Scientist: The surface this nanobody covers is mostly helical, with an adjoining strand and loop, and belongs to an archaeal DUF5611 domain-containing protein.

The target is: MRAYELRRGHGKNLEGDRLRVLAAEAFGSATVEDGKVVASFGAIEKLVAWTDGKQLFVDLTMKPGVPDALATETITRNNRFLEAATGHTAKERAKKAQEAAKKGGA

The starting binder is: QLQLVESGGGLVQAGGSLRLSCTASGSTFPMGWFRQGPGKEREFVAYISSSGSTTYYADSVKGRFTISRDNAKNTLYLQMNSLKSEDTAVYYCAAGAGPDESLYLVWGKGTRVTVSS

Co-folded model of the target and the binder:
């Protein structure tokens, strides 16, 4: 499980069915199981996503041994989903993780 | 749930060698090593394709570091030779494809390497 910070005020954009819609737009389809969004695509066997309004939580189960081209497309779609859901680009999310590590490192 | 766990970090003298390992629970995927030195941004070190047939290296480590993998053990390696003080960093393994960290889905927590002069 991995947690992602939401851009300030972005939690309202995930209310109702909107998180499932964002996942469906990124991965082609998505369902809701036990209040969590479920999707699959390419190298992702199962993605489970949910929010508490402050963070986005994502669990990934990966398929073994996919072609590298499909791995690359999977990465692109996953980044599209995370950007839509969090309001942060992949570069912004990486920078936030680096800054947090510098402050908490010790 | 793909989890990446690095090991093998430590203190080593300049000119020495060290081998890092990364165990990947769950599956094979294209993989890379990244590092973050004190006060620096995280930078790409090396990449290996899912089969192990294609590798790439950052210019700063080419000829000194070797990335490899053992898919039967779901383990990624970084052999680091001729270490320099500028190689001091926290080293991360990651699952993804390419030289840019935005192309990586899953990250380990890192292992610290300190190269003393």
């Amino acid at each position: 499980m991995r947690a992602y910070e939401l851009r300030r005020g972005h939690g309202k954009n995930l209310e109702g069915d909107r998180l499932r819609v964002l996942a469906a737009e990124a991965f082609g389809s998505a369902t809701v199981e036990d209040g969590k969004v479920v999707a699959s695509f390419g190298a992702i066997e199962k993605l489970v996503a949910w929010t508490d309004g402050k963070q986005l939580f994502v669990d990934l189960t990966m398929k073994p041994g996919v072609p590298d081209a499909l791995a690359t497309e999977t990465i692109t779609r996953n980044n599209r989903f995370l950007e839509a859901a969090t309001g942060h680009t992949a570069k912004e999310r990486a920078k936030k993780a680096q800054e947090a590590a510098k402050k908490g490192g010790a | 749930q793909l989890q990446l766990v690095e090991s093998g970090g430590g203190l080593v003298q300049a000119g020495g060698s060290l081998r890092l390992s990364c165990t990947a629970s769950g599956s094979t995927f294209p993989m890379g090593w990244f590092r973050q030195g004190p006060g620096k941004e995280r930078e790409f070190v090396a990449y290996i394709s899912s089969s192990g047939s294609t590798t790439y290296y950052a210019d700063s480590v080419k000829g000194r570091f070797t990335i490899s993998r053992d898919n039967a053990k779901n383990t990624l390696y970084l052999q680091m030779n001729s270490l320099k003080s500028e190689d001091t960093a926290v080293y991360y393994c990651a699952a993804g494809a390419g030289p840019d960290e935005s192309l990586y889905l899953v990250w380990g927590k890192g292992t610290r390497v300190t190269v003393s002069s």

Colleague: Every structure and binding verdict here comes from computation rather than experiment. Numbering is sequential along each chain, not an antibody scheme. Each round mutates the best design so far, the template.

Scientist: Binder Phe29, in CDR1, rests against target Ala43, Met62, Ala71 and Ile75. Weaker or stronger with Phe29 to Lys?

Colleague: Weaker, by prediction, and no reliable pose emerges. Those four partners are nonpolar, so lysine probably brings a charge where nothing can compensate for it. Phe29 stays.

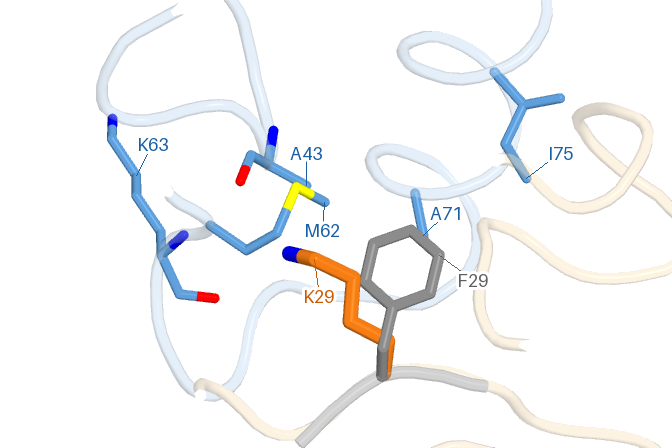
Phe29 to Lys, overlaid on the template's pose, with the old side chain gray, the new orange, and target Ala43, Met62, Ala71 and Ile75 blue. Here and below, any dashes link polar atoms that lie close in one sampled model; the discussion ignores those that don't recur across predictions.

Scientist: In the binder's CDR3, Ala97 grazes target Thr72 and Ile75, while Glu101 meets target Ala94 and hydrogen-bonds to Gln98. Is Ala97 to Gly with Glu101 to Ser neutral?

Colleague: No, it's predicted to be detrimental, and the binder's placement is uncertain. Serine may be too short to reach target Gln98, or glycine may loosen the loop.

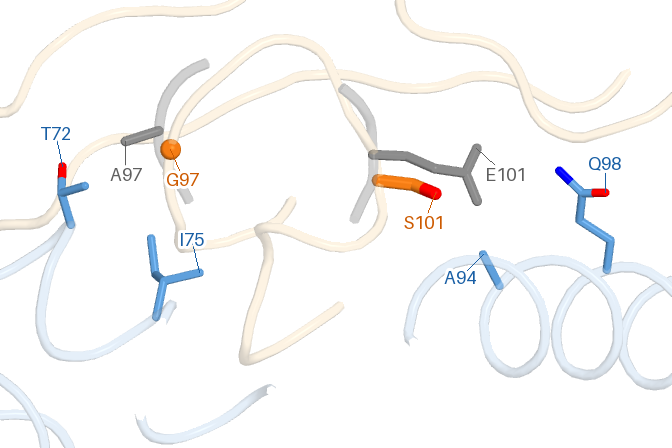
Ala97 to Gly and Glu101 to Ser, with target Thr72, Ile75, Ala94 and Gln98.

Scientist: Same positions, same starting contacts. True or false: Ala97 to Phe with Glu101 to Val boosts affinity.

Colleague: False; modelled affinity falls, without a dependable pose. Both pairs remove the binder's glutamate, which hints that its hydrogen bond matters, though neither isolates it.

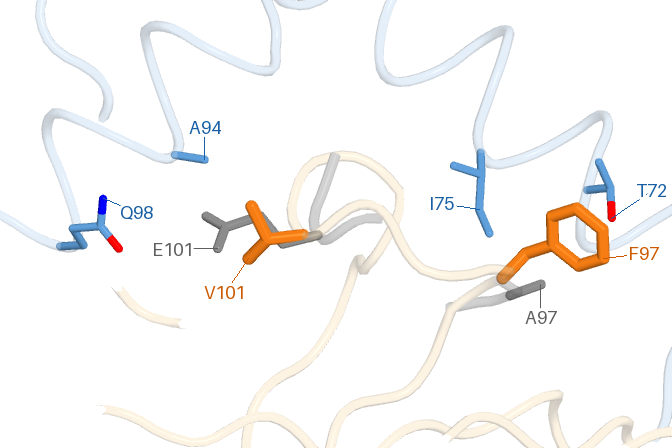
Ala97 to Phe and Glu101 to Val, with target Thr72, Ile75, Ala94 and Gln98.

Scientist: Binder Pro30 sits against target Ala71. Which binds more tightly, Pro30 to Met or the template?

Colleague: The variant, as computed, so it becomes the template. Met30 keeps target Ala71 and also reaches Asp68, although binder Thr28 loses its hydrogen bond to the target's Gly65 backbone. The longer, flexible side chain probably covers the helix better.

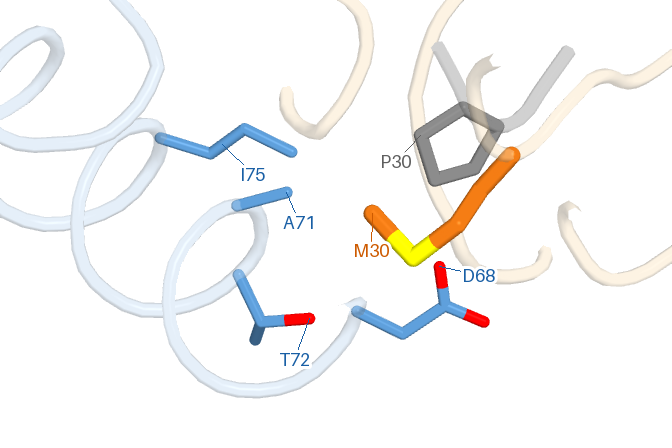
Pro30 to Met, with target Asp68, Ala71, Thr72 and Ile75.

Scientist: Binder Gly26 brushes target Pro64, and binder Leu103 lies against target Ile75. Can I order Gly26 to Lys with Leu103 to Val without losing binding?

Colleague: No, predicted binding drops sharply, and no clear pose remains. Valine may fall short of target Ile75, but the lysine could contribute too.

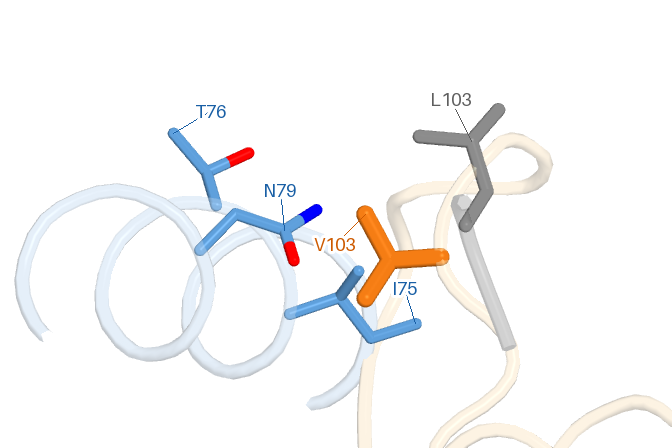
Leu103 to Val, overlaid on the template's pose, with target Ile75, Thr76 and Asn79.

Scientist: Binder Gly96 and Ala97 both skim target Ile75. Weaker or stronger with Gly96 to Ala and Ala97 to His?

Colleague: Much weaker in the prediction, with the placement unresolved. Both add bulk where the loop may have little room.

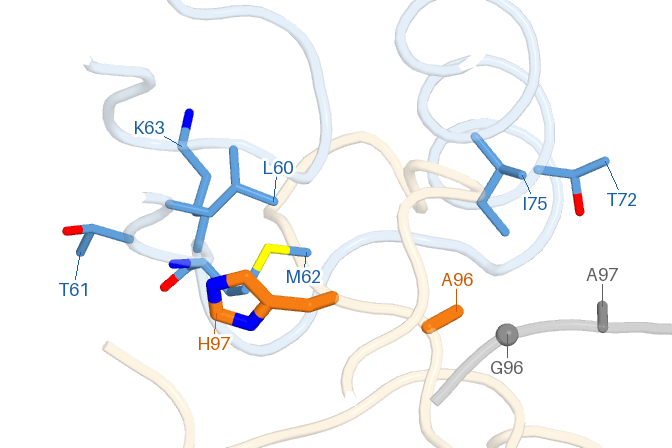
Gly96 to Ala and Ala97 to His, overlaid on the template's pose, with target Met62, Thr72 and Ile75.

Scientist: Binder Ser50, in CDR2, hydrogen-bonds to target Asp68. Is Ser50 to Thr neutral when combined with Gly96 to Trp, beside target Ile75?

Colleague: No, it's computed to be very detrimental, leaving no trustworthy pose. Tryptophan could crowd the helix, or threonine's extra methyl could disturb the hydrogen bond.

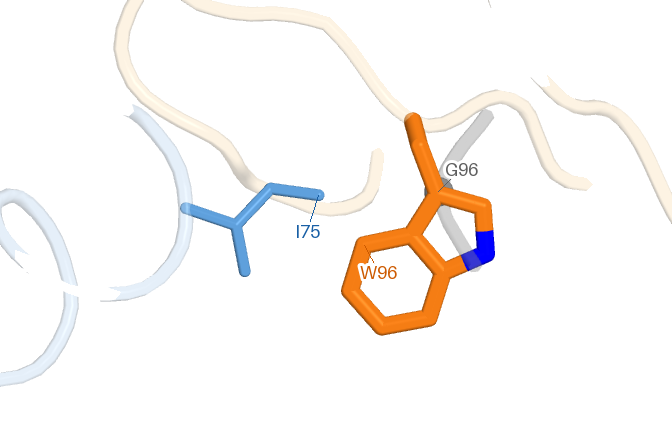
Gly96 to Trp, overlaid on the template's pose, with target Ile75.

Scientist: True or false: Gly96 to Leu with Leu103 to Met, both at binder positions touching target Ile75, raises affinity.

Colleague: False; expected affinity falls steeply, and the pose is uncertain. Both replacements are nonpolar, so matching this patch seems to take shape as well as hydrophobicity.

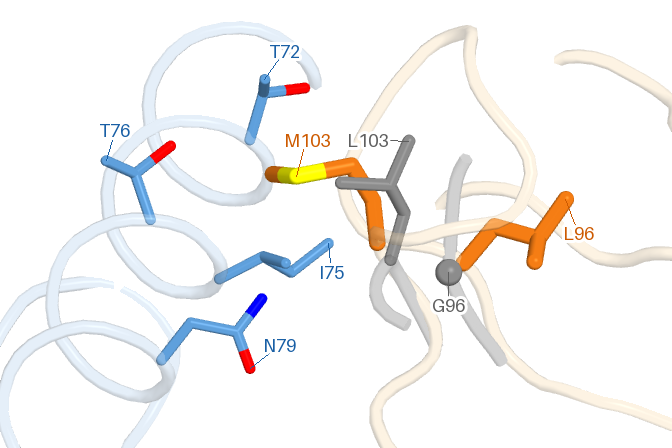
Gly96 to Leu and Leu103 to Met, overlaid on the template's pose, with target Thr72, Ile75 and Asn79.

Scientist: Binder Asp100 only just reaches target Lys91. Which binds more tightly, Asp100 to Gly or the template?

Colleague: The template, by a wide predicted margin; the variant has no convincing pose. So faint a contact doesn't explain that. Aspartate might shape the loop or attract the lysine from a distance.

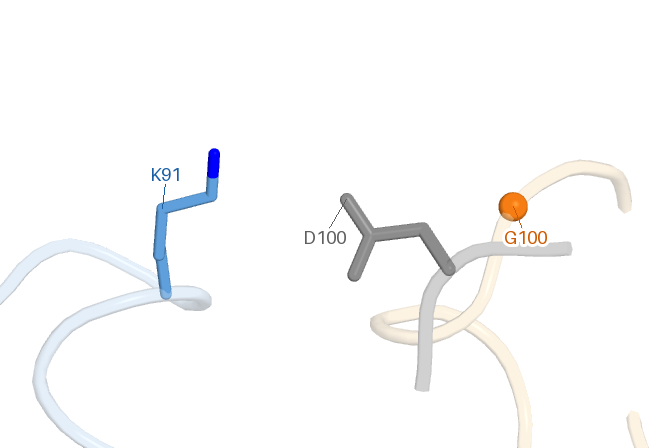
Asp100 to Gly, overlaid on the template's pose, with target Lys91.

Scientist: Binder Ser49 lightly touches target Asp68, as binder Ala97 does target Ile75. Can I safely order Ser49 to Asn with Ala97 to Ser?

Colleague: Yes, binding is expected to improve, and both join the template. Asn49 still grazes target Asp68, while Ser97 brushes target Thr72 and Ile75. These light contacts don't explain the gain, and neither mutation can take sole credit.

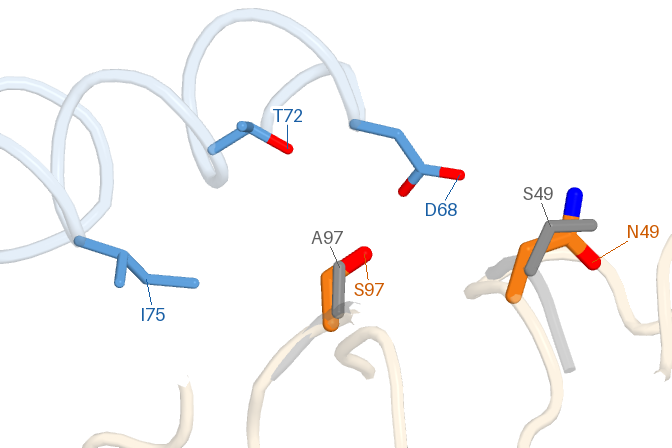
Ser49 to Asn and Ala97 to Ser, with target Asp68, Thr72 and Ile75.

Scientist: Binder Gly26 skims target Pro64, and binder Pro99 has no lasting target contact. Weaker or stronger with Gly26 to Gln and Pro99 to Arg?

Colleague: Much stronger, as modelled, and both carry forward. Gln26 hydrogen-bonds to the target's Met62 backbone and rests on Pro64, while binder Ser27 gains a hydrogen bond to the target's Gly65 backbone. Glutamine's reach and amide plausibly secure this edge. Arg99 finds no consistent partner, but could help indirectly.

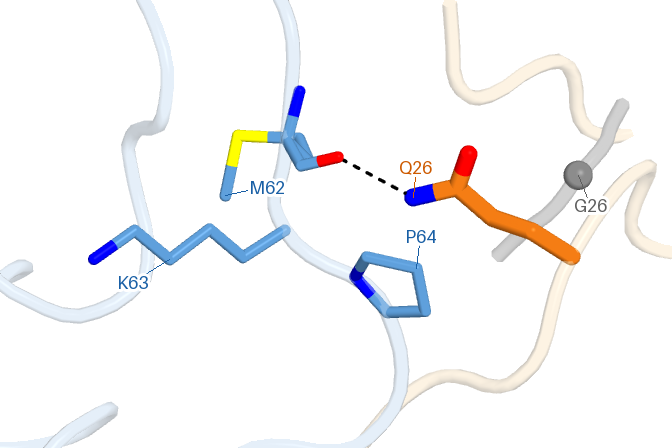
Gly26 to Gln, with target Met62, Lys63 and Pro64.

Scientist: Binder Asn49 grazes target Asp68, and binder Leu105 presses against target Ile75 and Asn78. Is Asn49 to Asp with Leu105 to Gln neutral?

Colleague: No, the prediction is strongly detrimental, with no settled pose. Aspartate may repel target Asp68, and glutamine may spoil leucine's nonpolar packing.

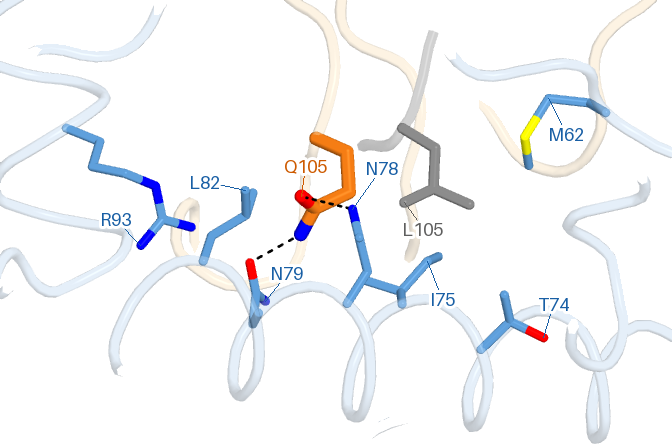
Leu105 to Gln, with target Met62, Thr74, Ile75 and Asn78.

Scientist: True or false: Asn49 to Arg alone, at that light contact with target Asp68, boosts affinity.

Colleague: False; predicted affinity stays about level, so the template keeps Asn49. Arg49 forms a salt bridge with target Asp68, which also gains a hydrogen bond from the binder's Met30 backbone. The cost of shedding water and immobilizing arginine may cancel the benefit.

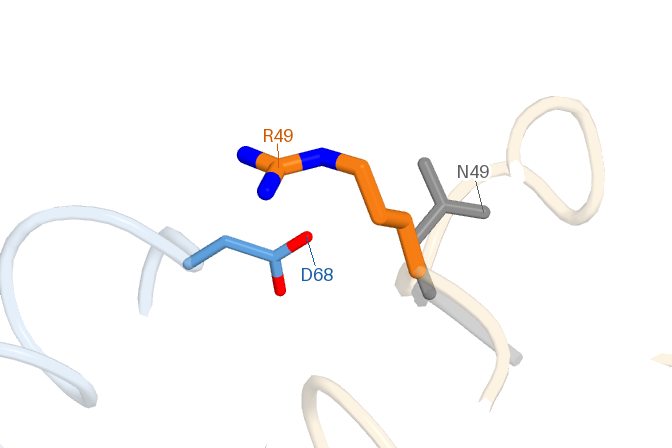
Asn49 to Arg, with target Asp68.

Scientist: Binder Ser50 hydrogen-bonds to target Asp68 through backbone and side chain; binder Leu105 meets target Ile75 and Asn78. Which binds more tightly, Ser50 to His with Leu105 to Tyr, or the template?

Colleague: The template, by far, in the prediction. The variant can't be placed reliably. Either ring might be too bulky for the space it inherits.

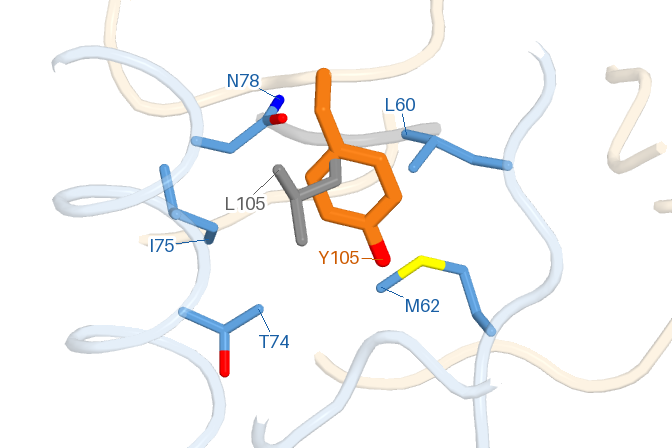
Leu105 to Tyr, with target Leu60, Met62, Ile75 and Asn78.

Scientist: Binder Met30 lies across target Asp68 and Ala71. Can I order Met30 to Lys without losing binding?

Colleague: No, a large drop is predicted, and the pose is doubtful. Despite the nearby aspartate, this spot seems to prefer an uncharged chain to a charged one of similar length.

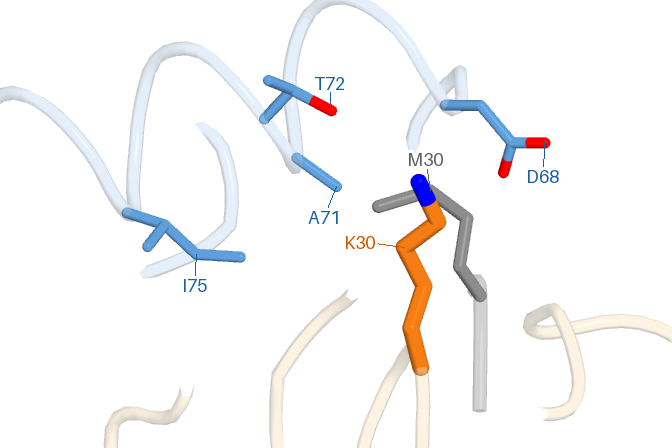
Met30 to Lys, with target Asp68, Ala71, Thr72 and Ile75.

Scientist: Binder Thr28 brushes target Gly65 and Val66. Weaker or stronger with Thr28 to Ser plus Met30 to Pro, over target Asp68 and Ala71?

Colleague: Much weaker, as computed. Pro30 retains only target Ala71, and Ser28 grazes target Gly65. Binder Gln26 loses its packing against target Pro64, binder Ser27 its hydrogen bond to target Gly65, and binder Glu41 its contact with target Gln98. New contacts, including binder Asn49 bonding to target Asp68, apparently don't compensate. That fits methionine's earlier advantage, though Ser28 may share the blame.

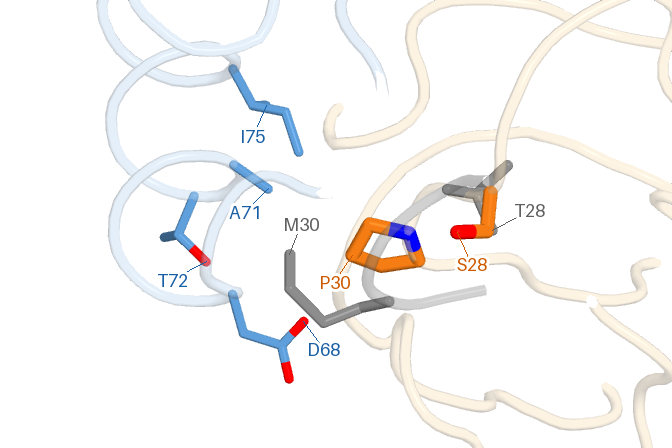
Thr28 to Ser and Met30 to Pro, with target Asp68, Ala71, Thr72 and Ile75.

Scientist: Binder Gly96 skims target Ile75. Binder Ser102 touches target Ala90, and its backbone hydrogen-bonds to target Asn79. Is Gly96 to Tyr with Ser102 to Phe neutral?

Colleague: No, it's predicted to be highly detrimental, with no credible pose. Large rings may keep CDR3 from lying close to the target. The template stands.

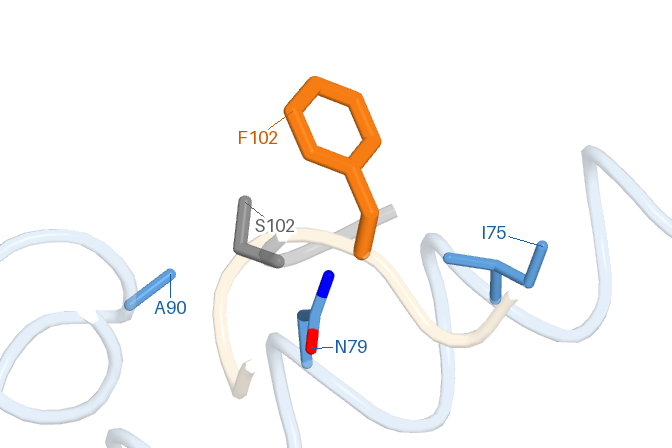
Ser102 to Phe, with target Ile75, Asn79 and Ala90.

Scientist: Which design comes out best overall?

Colleague: The one carrying Gly26 to Gln, Pro30 to Met, Ser49 to Asn, Ala97 to Ser and Pro99 to Arg. Its interface is confidently modelled, and its predicted binding is far better than the starting binder's.

Its sequence is: QLQLVESGGGLVQAGGSLRLSCTASQSTFMMGWFRQGPGKEREFVAYINSSGSTTYYADSVKGRFTISRDNAKNTLYLQMNSLKSEDTAVYYCAAGSGRDESLYLVWGKGTRVTVSS

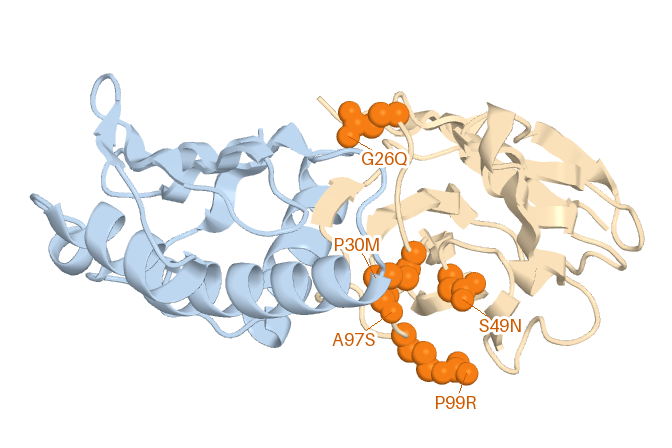
The final complex, with the target pale blue, the binder pale orange and the mutated side chains as orange spheres.

Scientist: So what does this target want from a binder?

Colleague: The predictions favor a nonpolar center. Binder Leu2, Phe29 and Val106 cover target Met62; binder Phe29 and Met30 cover target Ala71; and binder Leu103 and Leu105 cover target Ile75.

Around it, they favor hydrogen bonds: binder Gln26 and Ser27 to the target backbone at Met62 and Gly65, binder Ser50 to target Asp68, binder Glu101 to target Gln98, and the binder's Ser102 backbone to target Asn79.

They disfavor lysine at binder positions 29 and 30 and glycine at 100, and a salt bridge from 49 brings no clear gain. Keeping Gly96, small residues at 50, 97 and 102, and leucines at 103 and 105 also looks safest, although that evidence comes from paired mutations.